Q: What are the two sequences?

A: The target, a plasmid stabilization system protein from Alphaproteobacteria: MVRLTRSAAFLDDLKNTLRTSEESWGRDGRVRYALLVTRALNDLAGDPSRNGVREVSGRPGVFGYHLRHSRDAVPTGHRIGRPRHVVFFQLGDDQQVVRLLRLLHDRMLPSLWMASGDDVL

The starting design, a 67-residue minibinder: EKEVEEFKKLNSKEKSKKFKKFLKKIEKIYKKYMKKSKSGRFTKKQEKAFNKKVELALLFLEIMLEE

The two are predicted to dock like this:
Amino acid sequence: MVRLTRSAAFLDDLKNTLRTSEESWGRDGRVRYALLVTRALNDLAGDPSRNGVREVSGRPGVFGYHLRHSRDAVPTGHRIGRPRHVVFFQLGDDQQVVRLLRLLHDRMLPSLWMASGDDVL
Amino acid sequence: EKEVEEFKKLNSKEKSKKFKKFLKKIEKIYKKYMKKSKSGRFTKKQEKAFNKKVELALLFLEIMLEE
């Protein structure tokens, strides 16, 4: 497992997303999102080149991981049906560190992520 | 609180191992509650306990991110 670090912006993004999920969908929404994101970051720490990781067009050295790719590993009854967020990160010089940069809704950066080939309907 | 302070004292490798085990514990608790449930829903007591464990997992993750 590689080491995880984060920017202040990532932590703010996470807190905002959890708050918004709770406001929109109640405590259940917050819990489902918390499970998804903790699973996804554990998956990235286990393999930062796992299926679903893509280099961001126009930003060399920056990678995106859409949370949909960890959805099915979350227990069915607490699963988000259509996750819409992307983790943006960098790898450290020796690929021993994942530096978490942002956690953004996929519609907020359509040109960066839409170029990656994600199906957003 | 006490679990958070003990987690902070672990080295990076121990933190990663504990976090992975803790996520597995959450899955086992989920399965236990759902196996006992006839409605497919948590009781209020089960929901509160489950939510507390998920919030603790977020705290562990945040601490690991500062590593």

Q: Where do they meet?

A: The binder's second and third helices lie against a helical face of the target that includes V31, L35, T38, R39 and N42. They also reach the target's strand residues L4 and R6 and its P75–H78 loop. All structures and binding effects here come from models, not experiments. Each step mutates the reference, the best binder so far.

Q: The first step is L61Y. Binder L61 rests against target T38 and L41. What happens?

A: It is predicted to bind worse, and the model cannot place it reliably. Tyrosine may be too bulky for that space.

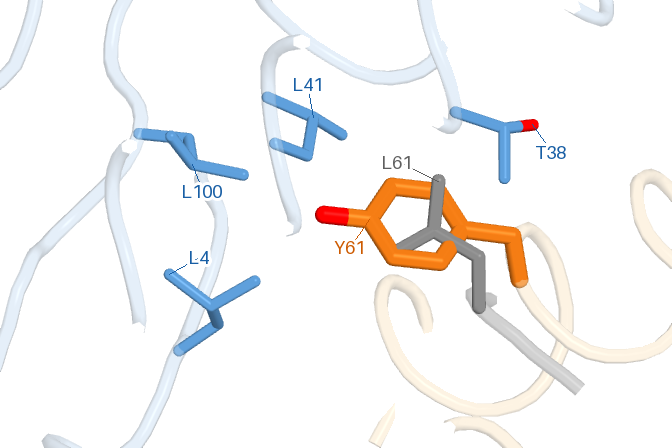
L61Y near target T38 and L41, with the old side chain gray, the new one orange and target residues blue. The close-ups each come from a single predicted structure, whose polar contacts are dashed; a bond that most other predictions lack is treated as absent in the text.

Q: What about F19L/E47Y? F19 touches target N42, and E47 sits near target D28, another negative charge.

A: The pair scores above the reference and replaces it. The binder shifts, L19 meets target T38 and N42, and Y47 hydrogen-bonds to target D28. Relieving the charge repulsion plausibly helps, though neither mutation is tested alone.

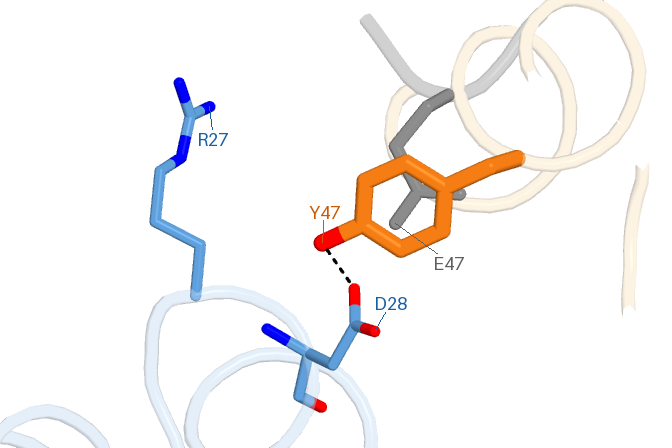
E47Y beside target R27 and D28.

Q: Next is S16A/E67S. S16 hydrogen-bonds to target N42, while E67 grazes target R6 and R99.

A: This scores below the reference, with no dependable placement. Alanine lacks serine's hydroxyl, a possible cost, but E67S could also contribute.

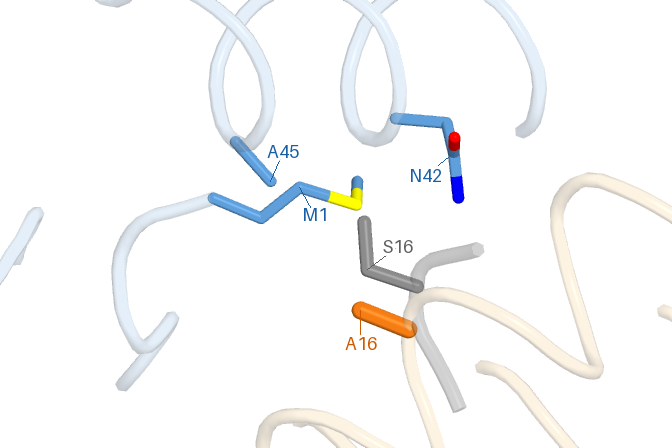
S16A with target M1, N42 and A45.

Q: And L23K, where the leucine lies against target T38 and R39?

A: It is predicted to bind far worse, and its position is uncertain. Lysine probably sacrifices nonpolar packing while bringing positive charge toward the target's arginine.

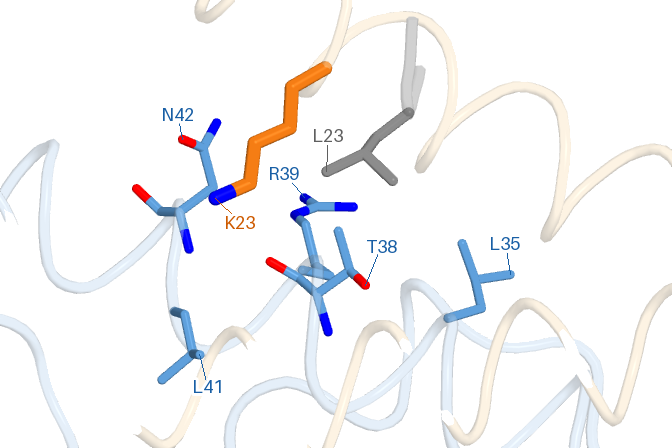
L23K among target L35, T38, R39 and N42.

Q: L19E changes the leucine touching target T38 and N42. How does it fare?

A: It scores far below the reference and finds no convincing fit. Both phenylalanine and leucine pack here, so burying a charge is the likely problem.

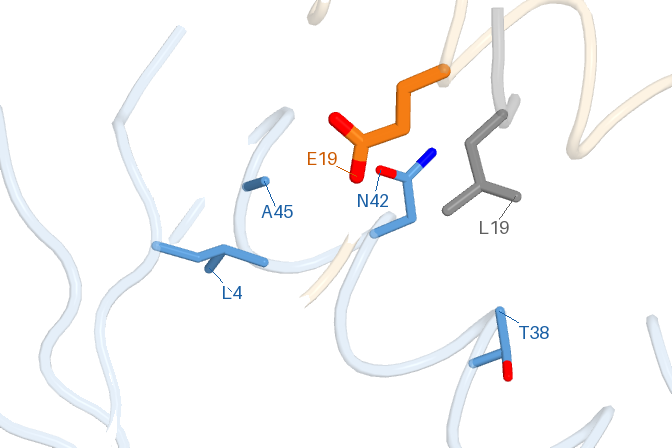
L19E near target T38 and N42.

Q: S16K/L19F alters the serine bonded to target N42 and the leucine against target T38 and N42. The result?

A: Binding is predicted to be worse, with the arrangement unresolved. Lysine may disrupt the serine's hydrogen bonds, but its effect cannot be separated from the returning phenylalanine's.

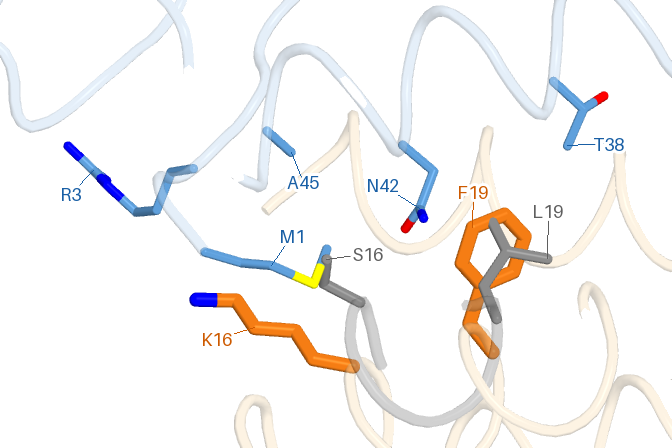
S16K/L19F with target M1, T38 and N42.

Q: What of A57L/L61S? A57 just brushes target T38, and L61 contacts target T38 and L41.

A: The pair falls far below the reference in score, without a trustworthy placement. Serine may leave a gap, or the new leucine may crowd the interface.

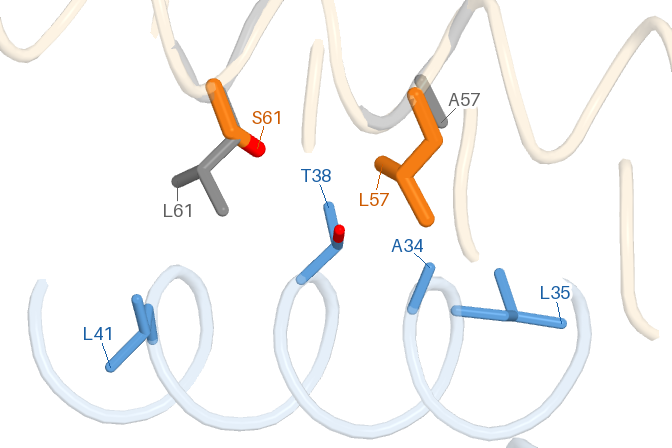
A57L/L61S facing target A34, T38 and L41.

Q: Then L58Y/M64L. L58 lightly touches target L18, A34 and T38, and M64 skims target L4 and N42.

A: This variant is predicted to bind worse, and no clear geometry emerges. Tyrosine's hydroxyl may suit the nonpolar surroundings poorly, though M64L could be responsible.

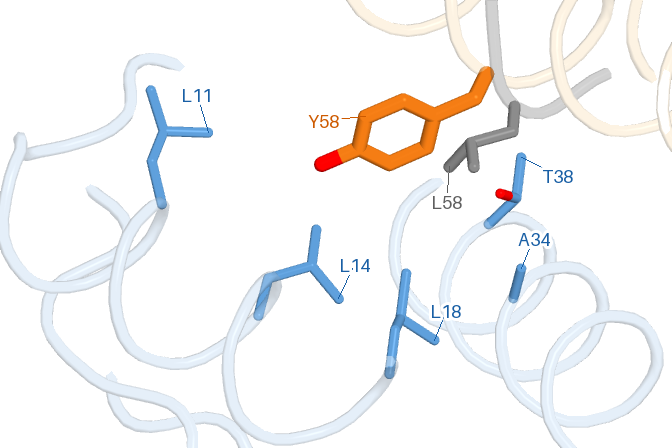
L58Y near target L14, L18 and A34.

Q: Y30R/E55D changes a tyrosine against target P75 and a glutamate salt-bridged to target R30. What follows?

A: It scores far below the reference, and the docking is uncertain. Arginine gives up the ring against proline, and the shorter aspartate may miss its partner. Either could matter.

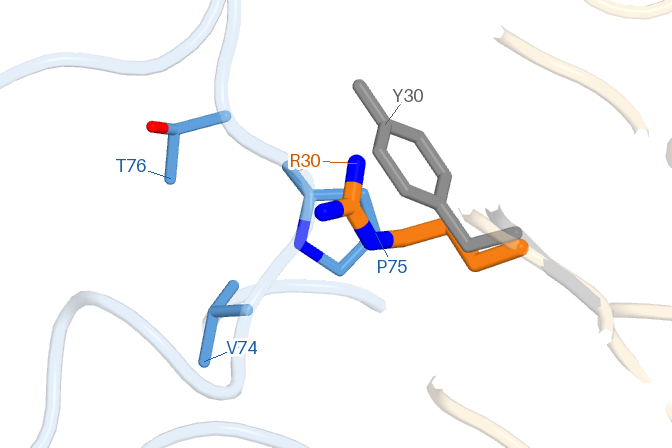
Y30R by target V74, P75 and T76.

Q: How about L58F, at the leucine in light contact with target L18, A34 and T38?

A: It is predicted to bind better and becomes the reference. F58 packs against target L14 and L18, while the binder shifts and loses its E55 salt bridge. The ring probably fills nonpolar space that leucine leaves open, without tyrosine's polar tip.

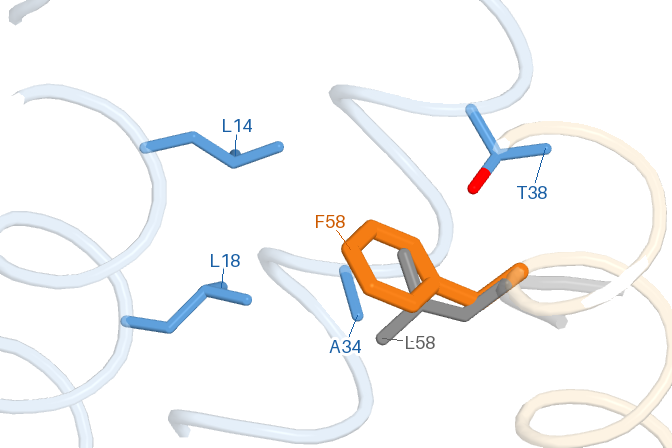
L58F with target L14, L18, A34 and T38.

Q: Now S16L. The serine touches target M1 and hydrogen-bonds to target N42 through both side chain and backbone.

A: Predicted binding is far worse, with no settled placement. Every replacement tried here removes the hydroxyl, and this single mutation suggests that a small hydrogen-bonding residue matters.

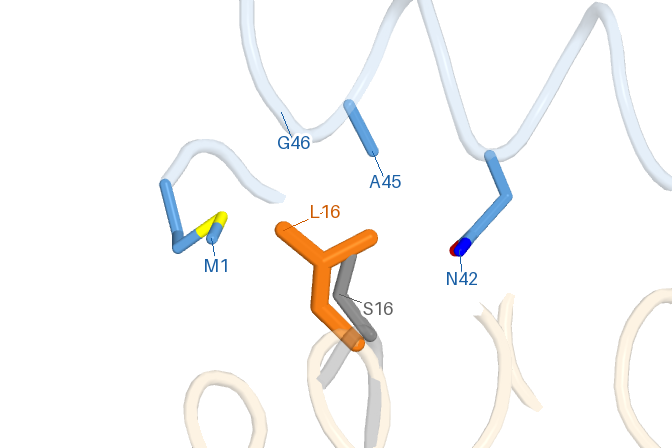
S16L near target M1, N42 and A45.

Q: And F50V/E67Q? F50 leans on target V31, and E67 has faint contact with target R3, L4 and T5.

A: Together they score above the reference, so both are kept. V50 only grazes target V31, and Q67 packs against target R3. Binder E27 gains a salt bridge to target R71, and binder Y30 leaves target P75 and bonds to the backbone of target D28. This rearrangement may help, but neither mutation can be credited alone.

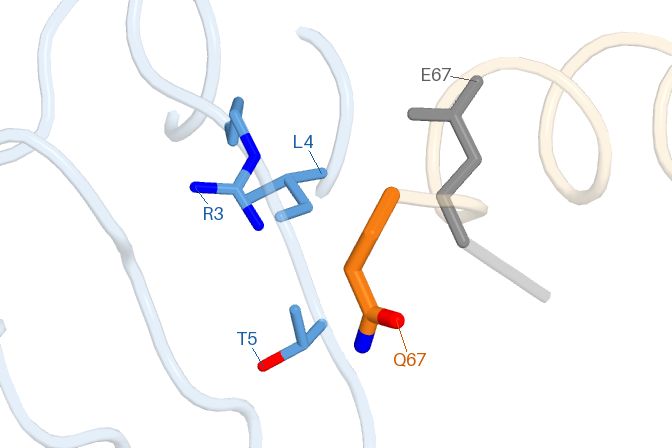
E67Q beside target R3, L4 and T5.

Q: In Y30H/N51D, Y30 has that backbone bond and touches target V31, R32, A73 and V74. N51 brushes target V31.

A: The variant is predicted to bind far worse and cannot be positioned with confidence. Histidine may not span tyrosine's contacts, and aspartate adds charge beside a nonpolar residue.

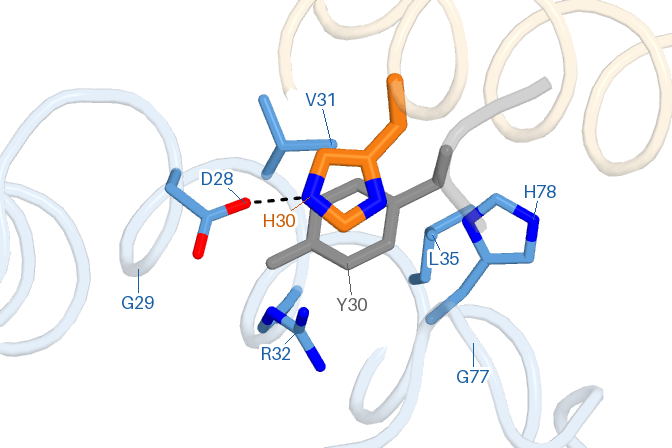
Y30H among target D28, V31, R32 and L35.

Q: What does E27L/R41K do? Binder E27 forms salt bridges with target R39 and R71, and binder R41 lies against target R79.

A: It scores far below the reference. L27 touches target A73 and P75, while K41 only skims target D28. Losing the salt bridges is a likely cost, although the second mutation clouds that reading.

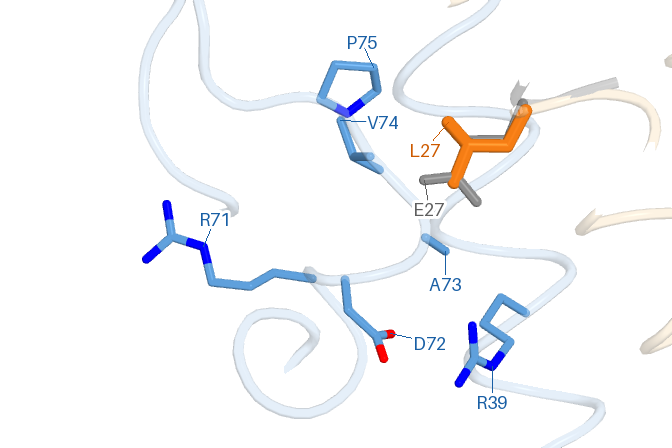
E27L with target R39, R71, A73 and P75.

Q: Next, L23K/L65Y. L23 contacts target L35, T38 and R39, and L65 contacts target L4 and R6.

A: This is predicted to bind far worse, with no reliable structure for the complex. L23K already does similar harm alone, so little is learned about L65Y.

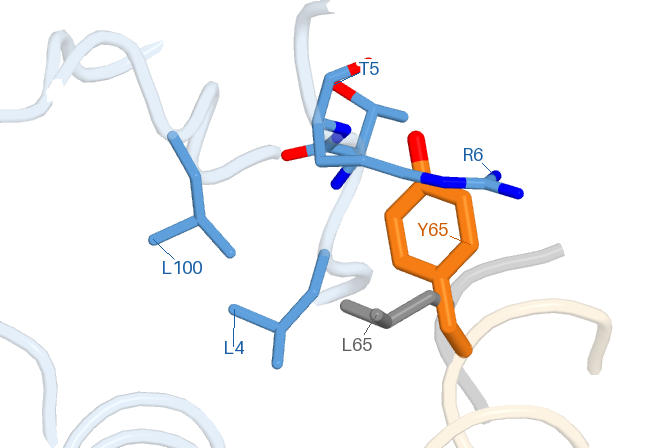
L65Y near target L4, R6 and L100.

Q: And K20L, where the lysine hardly reaches target N42?

A: Its score lands far below the reference. L20 packs against target L4 and A45, but the binder shifts, S16 loses its bonds to target N42, and L19 leaves target T38. The new patch seems to pull the binder away from more useful contacts.

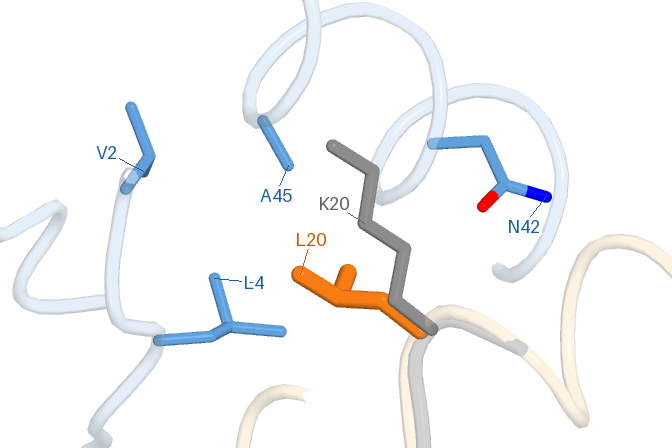
K20L beside target L4, N42 and A45.

Q: G40E changes a loop glycine whose backbone hydrogen-bonds to target R79. What happens?

A: It is predicted to bind far better and takes over as the reference. E40 packs against target G77 and H78 and bonds to the backbone of target R79. Binder K31 gains a bond to the backbone of target D72, although binder E27 loses target R71. The added side chain probably helps anchor the loop, and its charge may suit this arginine-rich region.

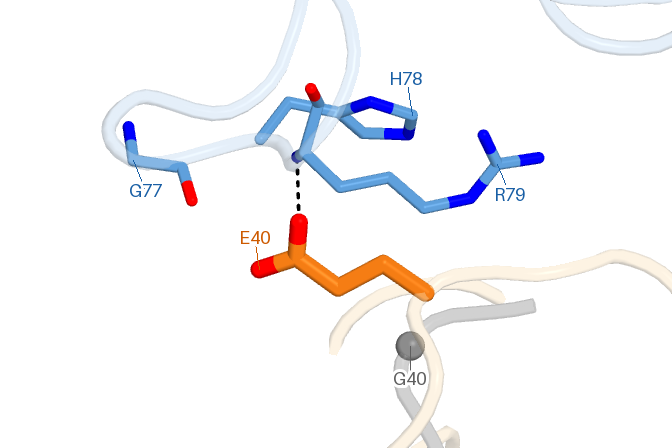
G40E with target G77, H78 and R79.

Q: What about E27N/E66M? E27 salt-bridges to target R39 and touches target L35 and A73. E66 has no lasting contact.

A: The pair scores far below the reference. N27 bonds to the backbone of target A73, M66 grazes target R6, and binder E40 loses its bond to target R79. As with E27L, the missing negative charge is a suspect, though again the mutation is not isolated.

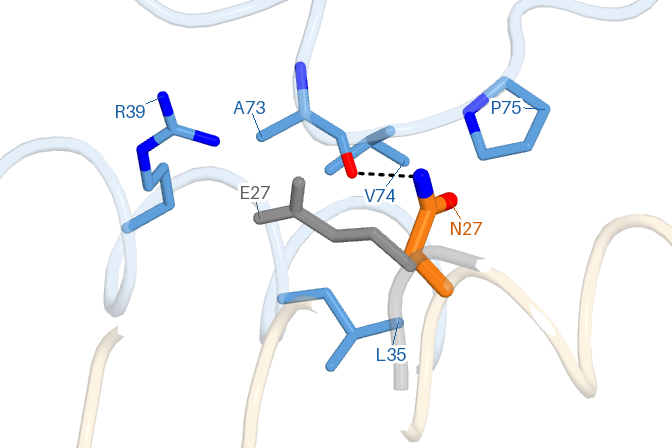
E27N near target R39, A73 and P75.

Q: And I63V, at an isoleucine with no persistent target contact?

A: It is predicted to bind worse. V63 also stays clear of the target, and contacts elsewhere are both gained and lost. They offer no clear explanation.

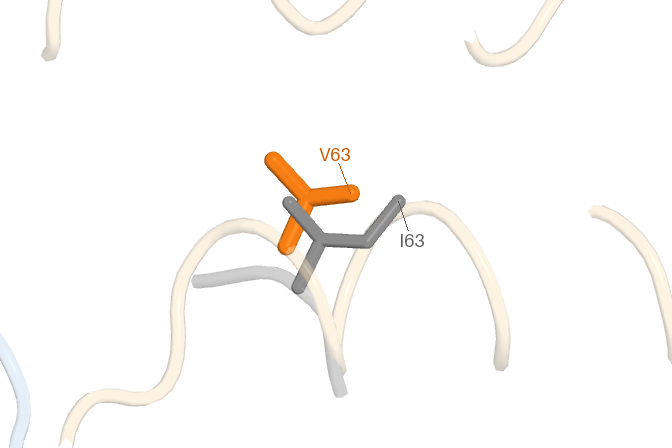
I63V, with no target residue close enough to be drawn.

Q: Which design comes out best?

A: The one carrying F19L/G40E/E47Y/F50V/L58F/E67Q. It scores far above the start, and its interface is modelled with confidence.

Its sequence: EKEVEEFKKLNSKEKSKKLKKFLKKIEKIYKKYMKKSKSERFTKKQYKAVNKKVELAFLFLEIMLEQ

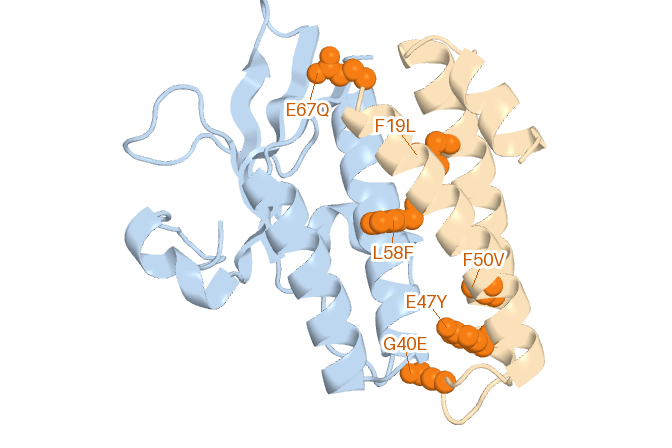
The final complex, with the target pale blue, the binder pale orange and the changed side chains as orange spheres.

Q: So what does this target want from a binder?

A: The predictions favor nonpolar side chains along its helical face: binder L19, L23 and L61 around target T38, binder V54 against target V31, A34 and L35, and a phenylalanine at binder position 58 reaching target L14 and L18. Binder L65 extends this packing to target L4 and R6.

Around that core, they favor a small hydrogen-bonding serine at binder position 16 for target N42 and a glutamate at 40 for the target's G77–R79 loop. With less certainty, because these positions change only in pairs, they favor glutamate at 27 for target R39, tyrosine at 30 against target R32, L35 and P75, and an uncharged residue at 47 near target D28.

They argue against burying glutamate at binder position 19 or lysine at 23, placing tyrosine at 61, and putting leucine at 16 or 20, where it appears to disturb the hydrogen bonds to target N42.